Biochemist: The target is an acyl-CoA thioesterase from Sphingomonas.

Target sequence: MIATAASPGAQQDDEGYLLTGLGVIHPWLCDAMGHLTTRFYTAFFDDASWHLFAELGYVEATARAEGWGWADVVTTTEYKGEIGAGGLIRVKSRIIAIGNSSLAAEHLLCERSSGAVCARMEAKTVCFDLVARRSRPLPDSIRAAATGMLPAAAA

Starting minibinder: SKTVKTIMLTIDPDNPGKPIPAFDDEEESEEYLAEIEAAKESDDPNIELESYTDEYGNLVYILTIYD

Predicted structure:
């Protein structure tokens, strides 16, 4: 149902971010110093990307059957602060730019209690035709959803 | 803080100026291709370039820049 893809729980905050992840920093996600390792920052950001795209209306099985998908072409990650075992985090995400075939998104991994940004990732993702193996325009529904998500300053 | 940038481009060797997937404008893709070419000649320890041939015969470059 298209209405369920626009779920009531997907509300943007004052800066345009959606909640796209919740996490517990278990000891087994940490290095010997007790800090979250780079690979698990990446895992949290990857999960957040899936949730962001789901809020745009992306359904992987449907897109695959229709012959299109996504390719991440550029990511930039800034590691701003360590977070230790027992920490609680939230990931929040927003669309920051829309091209003919591309989306740029921003993800913030934040410590829950302080709100401190522990890491920031920006990603450019391109829509592509799986059969022709070339970029294609964003599907109309995806473009509309992404446009509606843009923060006011970027619009 | 520490920044890591990763660029992944797939190149048809018969059409090397146009990555797969193509970017929205040619200037943007030219900039990333230039970064990859510069990385081929760099011995900067903060620049890592990997490449492999995919199942379609295309060259895949993965450029990682640590800052």
């Amino acid at each position: 149902m298209i209405a369920t893809a626009a779920s009531p729980g997907a509300q943007q905050d004052d800066e345009g971010y959606l909640l796209t992840g919740l996490g517990v920093i278990h000891p087994w996600l940490c290095d010997a110093m007790g800090h979250l390792t780079t690979r698990f920052y990446t895992a949290f950001f990857d999960d957040a990307s899936w949730h962001l795209f789901a809020e745009l209306g992306y359904v992987e099985a449907t897109a695959r059957a229709e012959g299109w998908g996504w390719a991440d072409v550029v990511t930039t990650t800034e590691y701003k602060g360590e977070i230790g075992a027992g920490g609680l985090i939230r990931v929040k995400s927003r669309i920051i730019a829309i091209g003919n075939s591309s989306l740029a998104a921003e993800h913030l991994l934040c410590e829950r209690s302080s709100g401190a940004v522990c890491a920031r990732m920006e990603a450019k993702t391109v829509c592509f035709d799986l059969v022709a193996r070339r970029s294609r325009p964003l599907p109309d529904s995806i473009r509309a959803a992404a446009t509606g998500m843009l923060p006011a300053a970027a619009a | 803080s520490k920044t890591v940038k990763t660029i992944m481009l797939t190149i048809d060797p018969d059409n090397p100026g146009k990555p797969i997937p193509a970017f929205d404008d040619e200037e943007e893709s030219e900039e990333y291709l230039a970064e990859i070419e510069a990385a081929k000649e760099s011995d900067d320890p903060n620049i890592e370039l990997e490449s492999y041939t995919d199942e379609y015969g295309n060259l895949v470059y993965i450029l990682t820049i640590y800052d």

All structures and outcomes here are computed, with no experimental measurement behind them.

In the first trial, what do K5Y and I7R do to binding?

Structural biologist: They impair predicted binding. The binder's Lys5 and Ile7 both rest against target Val74. Arg7 keeps that contact and hydrogen-bonds to target Thr76, but Tyr5 only grazes the target. The binder's first strand, which pairs backbone to backbone with a target strand, also slips by two residues: its Val4 replaces Lys2 opposite target Tyr79. The starting design remains the baseline.

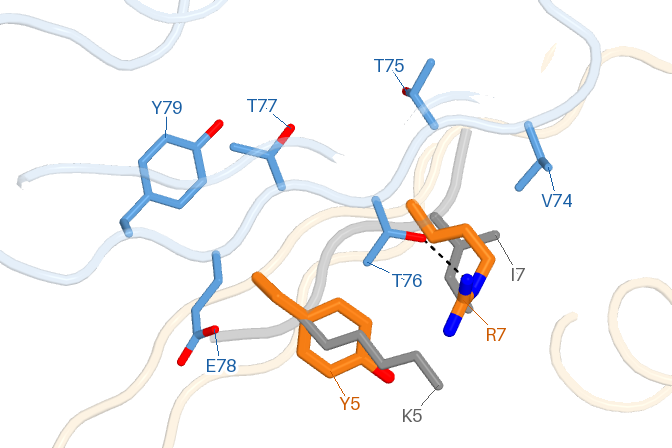
K5Y and I7R along target Val74 to Tyr79, with the old binder overlaid on the new pose, old side chains gray, new ones orange and target residues blue. Throughout, dashed lines are the polar contacts of just the one model drawn; only those that persist from model to model count as bonds in the text.

Biochemist: Following A22M and D24A, how does the binder compare?

Structural biologist: It is predicted to bind comparably, so the baseline stays. In the binder's loop, Asp24 hydrogen-bonds to target Asn100, Ser101 and Ser102, and Ala24 loses all of that. Met22 trades a backbone hydrogen bond to target Ser135 for contact with target Val73, which may compensate.

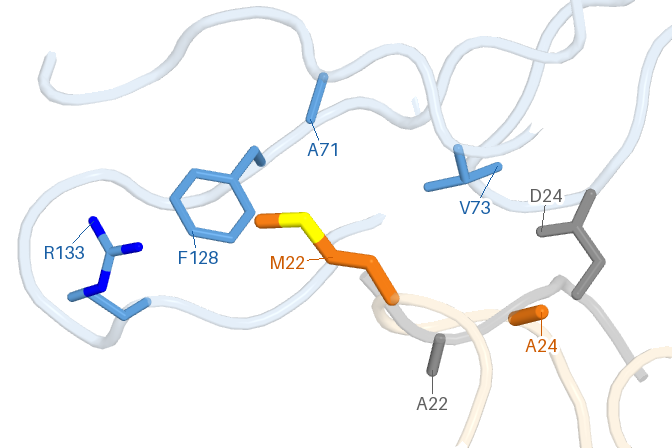
A22M and D24A near target Ala71, Val73, Phe128 and Arg133, with the old binder overlaid.

Biochemist: Do K2R, V4I, E50Y and Y56D make it stick better?

Structural biologist: No, predicted binding is worse. The binder's Arg2 and Ile4 preserve the strand pairing, and position 50 stays off the interface. Its loop residue 56 goes from leaning on target Arg133 to forming a salt bridge with it. These contacts don't explain the decline.

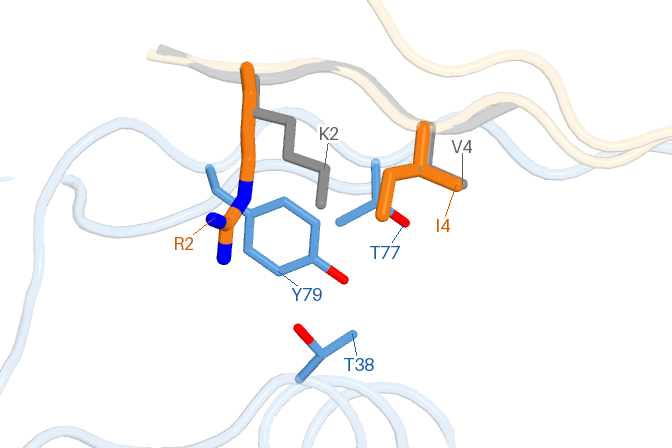
K2R and V4I with target Thr38, Thr77 and Tyr79.

Biochemist: What is your verdict on E28D, Y32S, D54I and N58Y?

Structural biologist: Neutral; modelled binding is flat and the baseline stands. On the binder's helix, Asp28 keeps the salt bridge to target Lys124, while little Ser32 gives up most of tyrosine's contact with target Val74. Ile54 and Tyr58 hardly engage. The pose shifts, bringing binder Phe23 against target Val126 and Phe128, perhaps offsetting the loss.

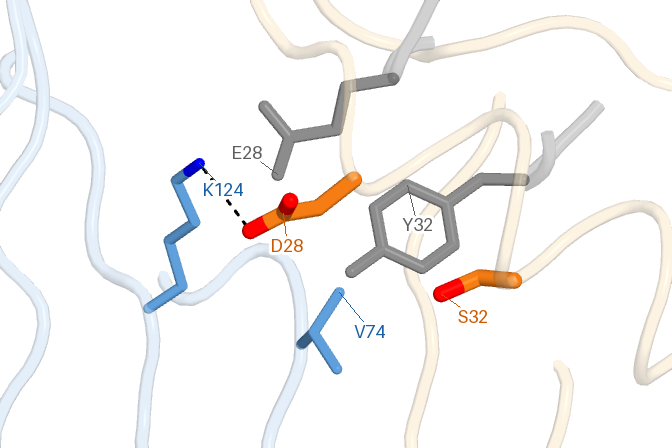
E28D and Y32S with target Val74 and Lys124.

Biochemist: Claim: I20D with F23T beats the baseline. Agree?

Structural biologist: Disagree; it is expected to bind worse. The binder's Phe23 lies against target Val73 and Lys124, which the smaller threonine scarcely reaches. Asp20 gains a hydrogen bond to the backbone of target Ser135, but binder Ala22 loses its own bond to that serine. Losing the ring's nonpolar surface is a plausible cost.

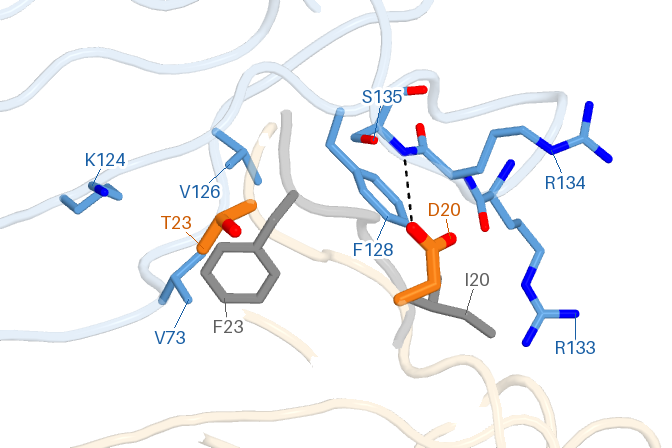
I20D and F23T near target Val73, Lys124, Val126 and Arg133 to Ser135.

Biochemist: Explain the effect of K2M, M8Y, P21R and A22L.

Structural biologist: They weaken predicted binding. The binder's Met2 and Tyr8 keep their strand pairing. Its Pro21 nestles among target Ala71, Val73, Val126 and Ser135, whereas Arg21 retains just a backbone bond to Ser135, and Leu22 takes over Ala71 and Val126. Binder Ile7 also leaves target Val74, so no single culprit emerges.

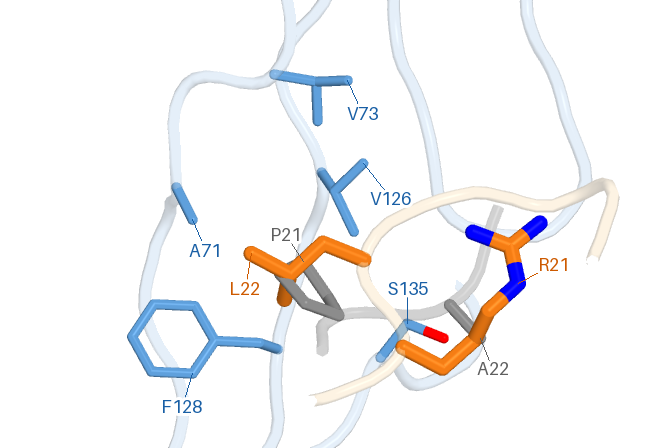
P21R and A22L with target Ala71, Val73, Val126, Phe128 and Ser135.

Biochemist: How does E28D with Y56D compare?

Structural biologist: It binds worse than the baseline in the prediction. The binder's Asp28 still bridges to target Lys124 but no longer lies snugly against it, and Asp56 only brushes target Arg133. Both trials containing Y56D decline, hinting that a ring suits that arginine better, though the mutation never appears alone.

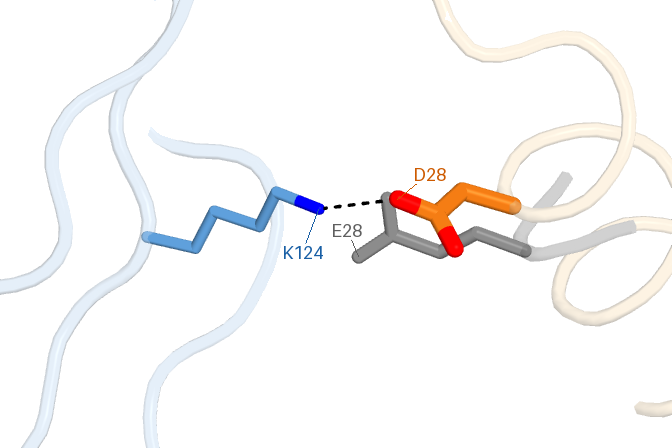
E28D with target Lys124.

Biochemist: Do D24S and E28D help?

Structural biologist: No, computed binding gets worse. The binder's Ser24 keeps a backbone bond to target Ser101 but loses aspartate's side-chain network, and Asp28 again retains only the salt bridge to target Lys124. Each position tolerates a change in an earlier combination, so the cost seems to depend on context.

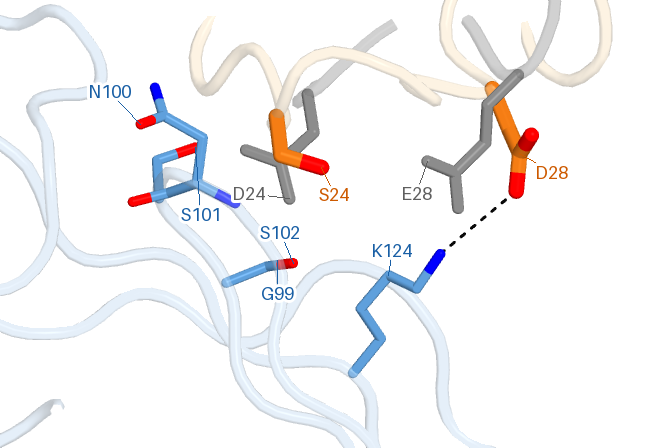
D24S and E28D with target Gly99 to Ser102 and Lys124.

Biochemist: And the verdict on A22D with I65T?

Structural biologist: Favourable; predicted binding goes up, and this becomes the baseline. Where the binder's Ala22 offers only its backbone, Asp22 hydrogen-bonds to both the backbone and side chain of target Ser135, a natural job for a short carboxylate. Binder Lys5 gains contact with target Thr76, while Pro21 comes away. Thr65 makes no lasting contact, so Asp22 is the likelier contributor, though it isn't isolated.

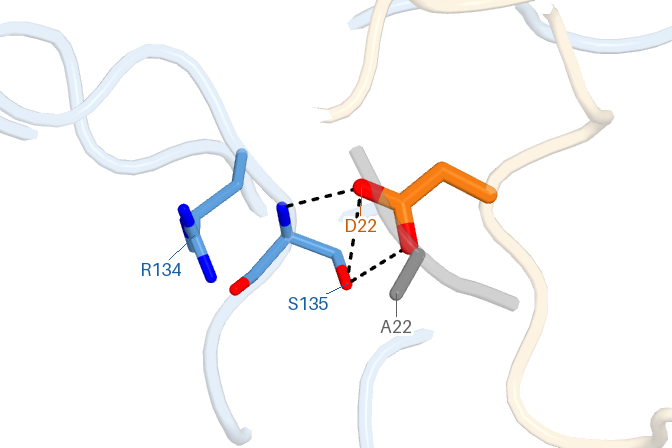
A22D with target Arg134 and Ser135.

Biochemist: Claim: adding K2H and I7V makes a better binder.

Structural biologist: Disagree; the prediction is worse. The binder's His2 still pairs with target Tyr79, and Val7 still meets target Val74. The contacts offer no explanation.

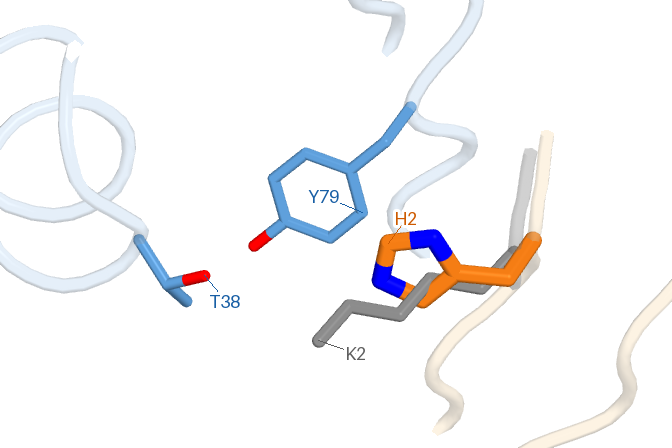
K2H with target Thr38 and Tyr79.

Biochemist: What do K5E and D12E do?

Structural biologist: They impair modelled binding. The binder's Glu5 stays on target Val74 and swaps lysine's packing against target Thr76 for a hydrogen bond. Glu12 loses a faint contact with target Arg134. The new bond may not repay the lost packing.

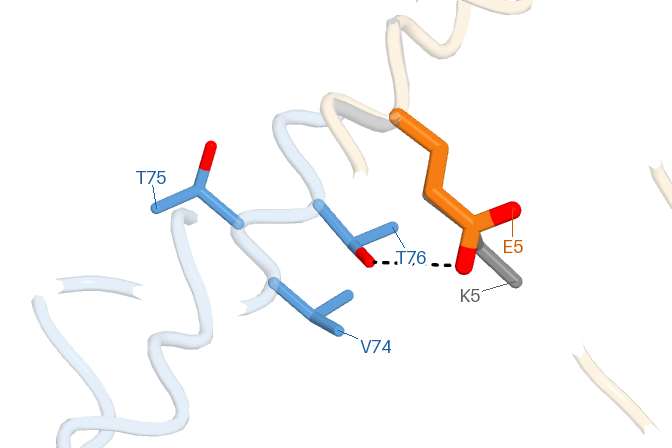
K5E with target Val74, Thr75 and Thr76.

Biochemist: Following K2Q, M8Y, T10E and F23V, where does it stand?

Structural biologist: Below the baseline in predicted binding. The binder's Gln2 and Tyr8 keep the strand paired, and Glu10 reaches target Phe128. But Val23 abandons target Val73 and Val74 for Ser101, and binder Ile7 also loses Val74. As with threonine, a small residue at 23 seems to cover the nonpolar patch poorly.

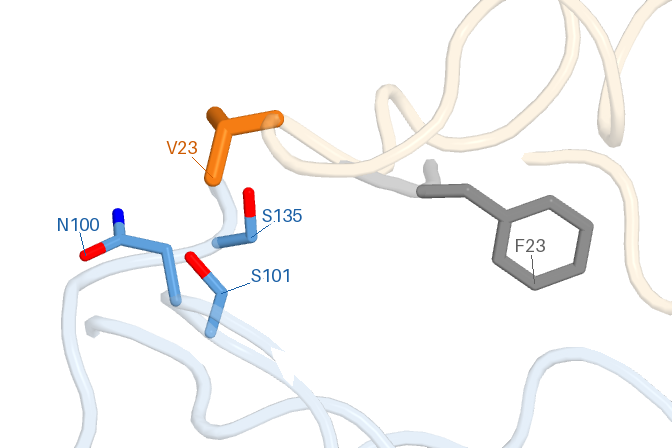
F23V near target Asn100, Ser101 and Ser135, with the old binder overlaid.

Biochemist: Does it stick better with T6D and P13W?

Structural biologist: No, it is predicted to be far worse, and the binder can't be placed reliably. In the baseline, its Thr6 pairs with target Thr75, while Pro13 is off the interface. Aspartate suits strands much less than threonine, and replacing a loop proline could disturb the fold, but both are inferences.

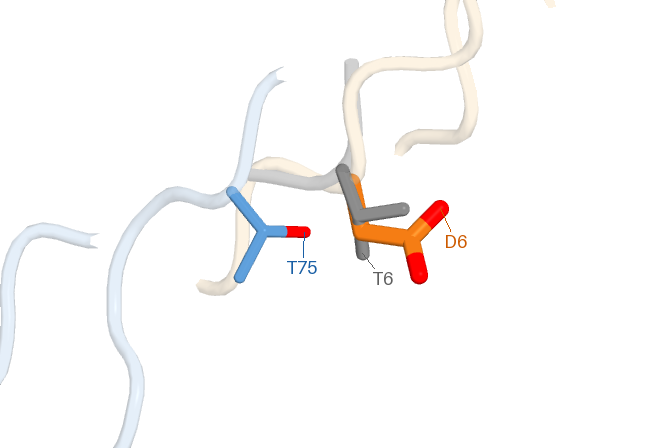
T6D with target Thr75, the variant laid onto the baseline's pose.

Biochemist: Your verdict on I7R, D22E, F23M and D24L?

Structural biologist: Very unfavourable; predicted binding drops sharply. The binder's Arg7 adds a backbone contact through a hydrogen bond to target Thr75, and Met23 still covers target Val73. However, Glu22 loses the bonds to target Ser135, and Leu24 forfeits those to target Asn100, Ser101 and Ser102. Releasing both of the loop's polar anchors together probably hurts.

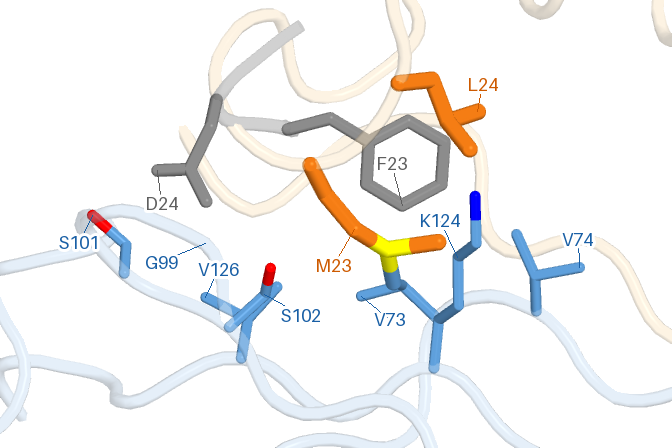
F23M and D24L near target Val73, Val74, Ser101, Ser102, Lys124 and Val126.

Biochemist: Claim: K2R with M8F outdoes the baseline.

Structural biologist: Disagree; it's about equal in the prediction and isn't kept. The binder's Arg2 adds a hydrogen bond to target Thr38 and Phe8 adds contact with target Asp72, with strand pairing intact. Binder Ile7 loses target Val74, possibly cancelling those gains.

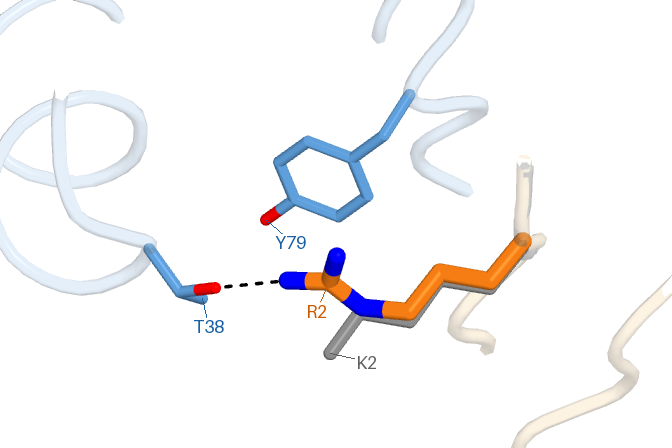
K2R with target Thr38 and Tyr79.

Biochemist: Explain what S1N, T3Y, D22E and E28K do.

Structural biologist: They greatly impair predicted binding. The binder's Asn1 and Tyr3 reach target Glu82 and Lys80 respectively, but the strand again slips by two residues. Glu22 once more misses the bonds to target Ser135, suggesting it is too long. Binder Lys28 loses the salt bridge to target Lys124, now a like charge.

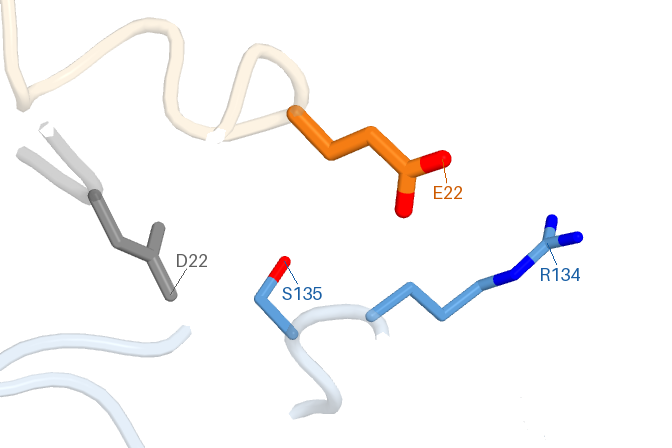
D22E near target Arg134 and Ser135, with the old binder overlaid.

Biochemist: How do E28R and Y56F compare?

Structural biologist: That variant is expected to bind worse. The binder's Arg28 cannot pair with the positive target Lys124, and Phe56 only skims target Arg133. A ring alone evidently doesn't preserve tyrosine's contact here, though either mutation could account for the decline.

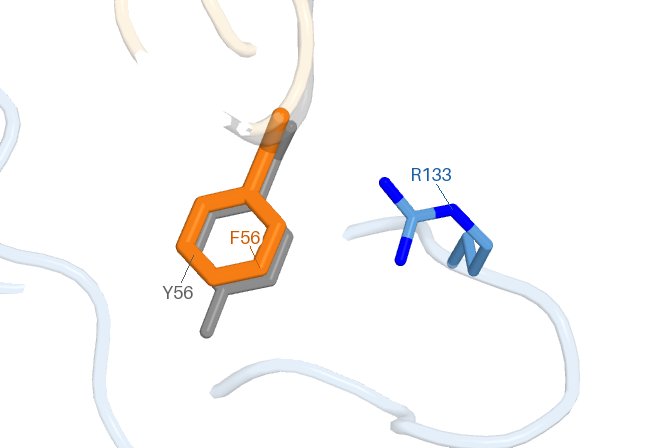
Y56F with target Arg133.

Biochemist: Do K2E, I7E, E28P and Y56S improve matters?

Structural biologist: No, the prediction is far worse, with no trustworthy placement of the binder. The mutations replace its partners for target Tyr79, Val74, Lys124 and Arg133 at once. Proline may also disrupt the binder's helix, but the effects can't be separated.

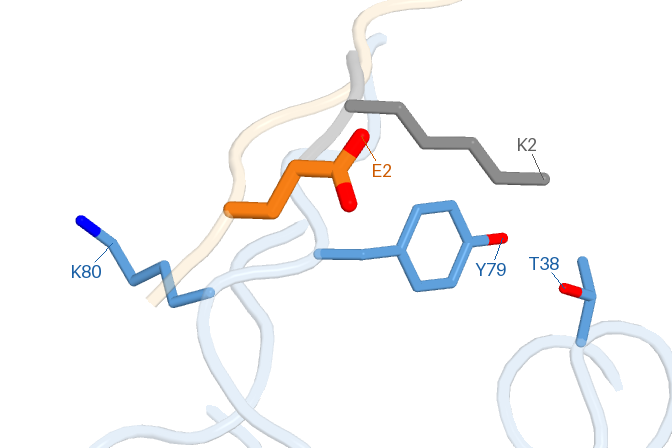
K2E with target Thr38, Tyr79 and Lys80, the variant laid onto the baseline's pose.

Biochemist: What verdict do you give I20Y, P21I, L63I and D67N?

Structural biologist: Very favourable; predicted binding rises greatly, making this the baseline. Of the new binder residues, only Ile21 even brushes the target, at Val73. The gains lie elsewhere: binder Phe23 now meets target Ser102 and Val126, and binder Tyr32 hydrogen-bonds to target Lys124. Replacing the rigid proline may let the loop settle differently, but no mutation can be credited alone.

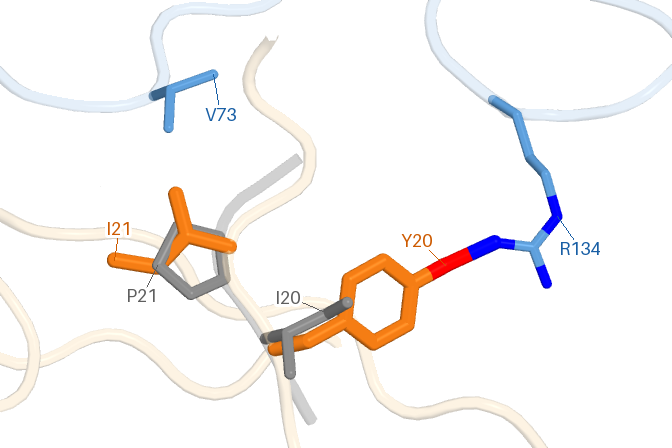
I20Y and P21I with target Val73 and Arg134.

Biochemist: Which design is best overall?

Structural biologist: That last one, predicted to bind far better than the start. It carries I20Y, P21I, A22D, L63I, I65T and D67N.

Final sequence: SKTVKTIMLTIDPDNPGKPYIDFDDEEESEEYLAEIEAAKESDDPNIELESYTDEYGNLVYIITTYN

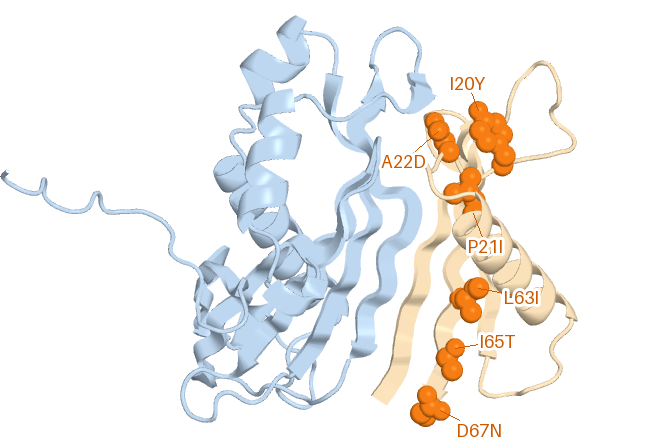
The final complex, target pale blue and binder pale orange, with side chains that differ from the start as orange spheres.

Biochemist: So what does this target want from a binder?

Structural biologist: The predictions favor a strand whose residues 2, 4, 6 and 8 pair with target Tyr79, Thr77, Thr75 and Val73, with binder Lys5 and Ile7 covering target Val74. In the binder's loop, they favor a short acid at 22 for target Ser135, a large nonpolar ring at 23 for target Lys124 and Val126, and aspartate at 24 for target Asn100 to Ser102, although that one is dispensable in one combination. An acid at binder position 28 and tyrosine at 32 hold target Lys124, while tyrosine at 56 meets target Arg133.

They disfavor a slipped strand, aspartate at binder position 6, glutamate at 22, small residues at 23 and positive charge at 28. Every trial combines mutations, so these preferences are inferred, and extra contacts alone don't guarantee better predicted binding.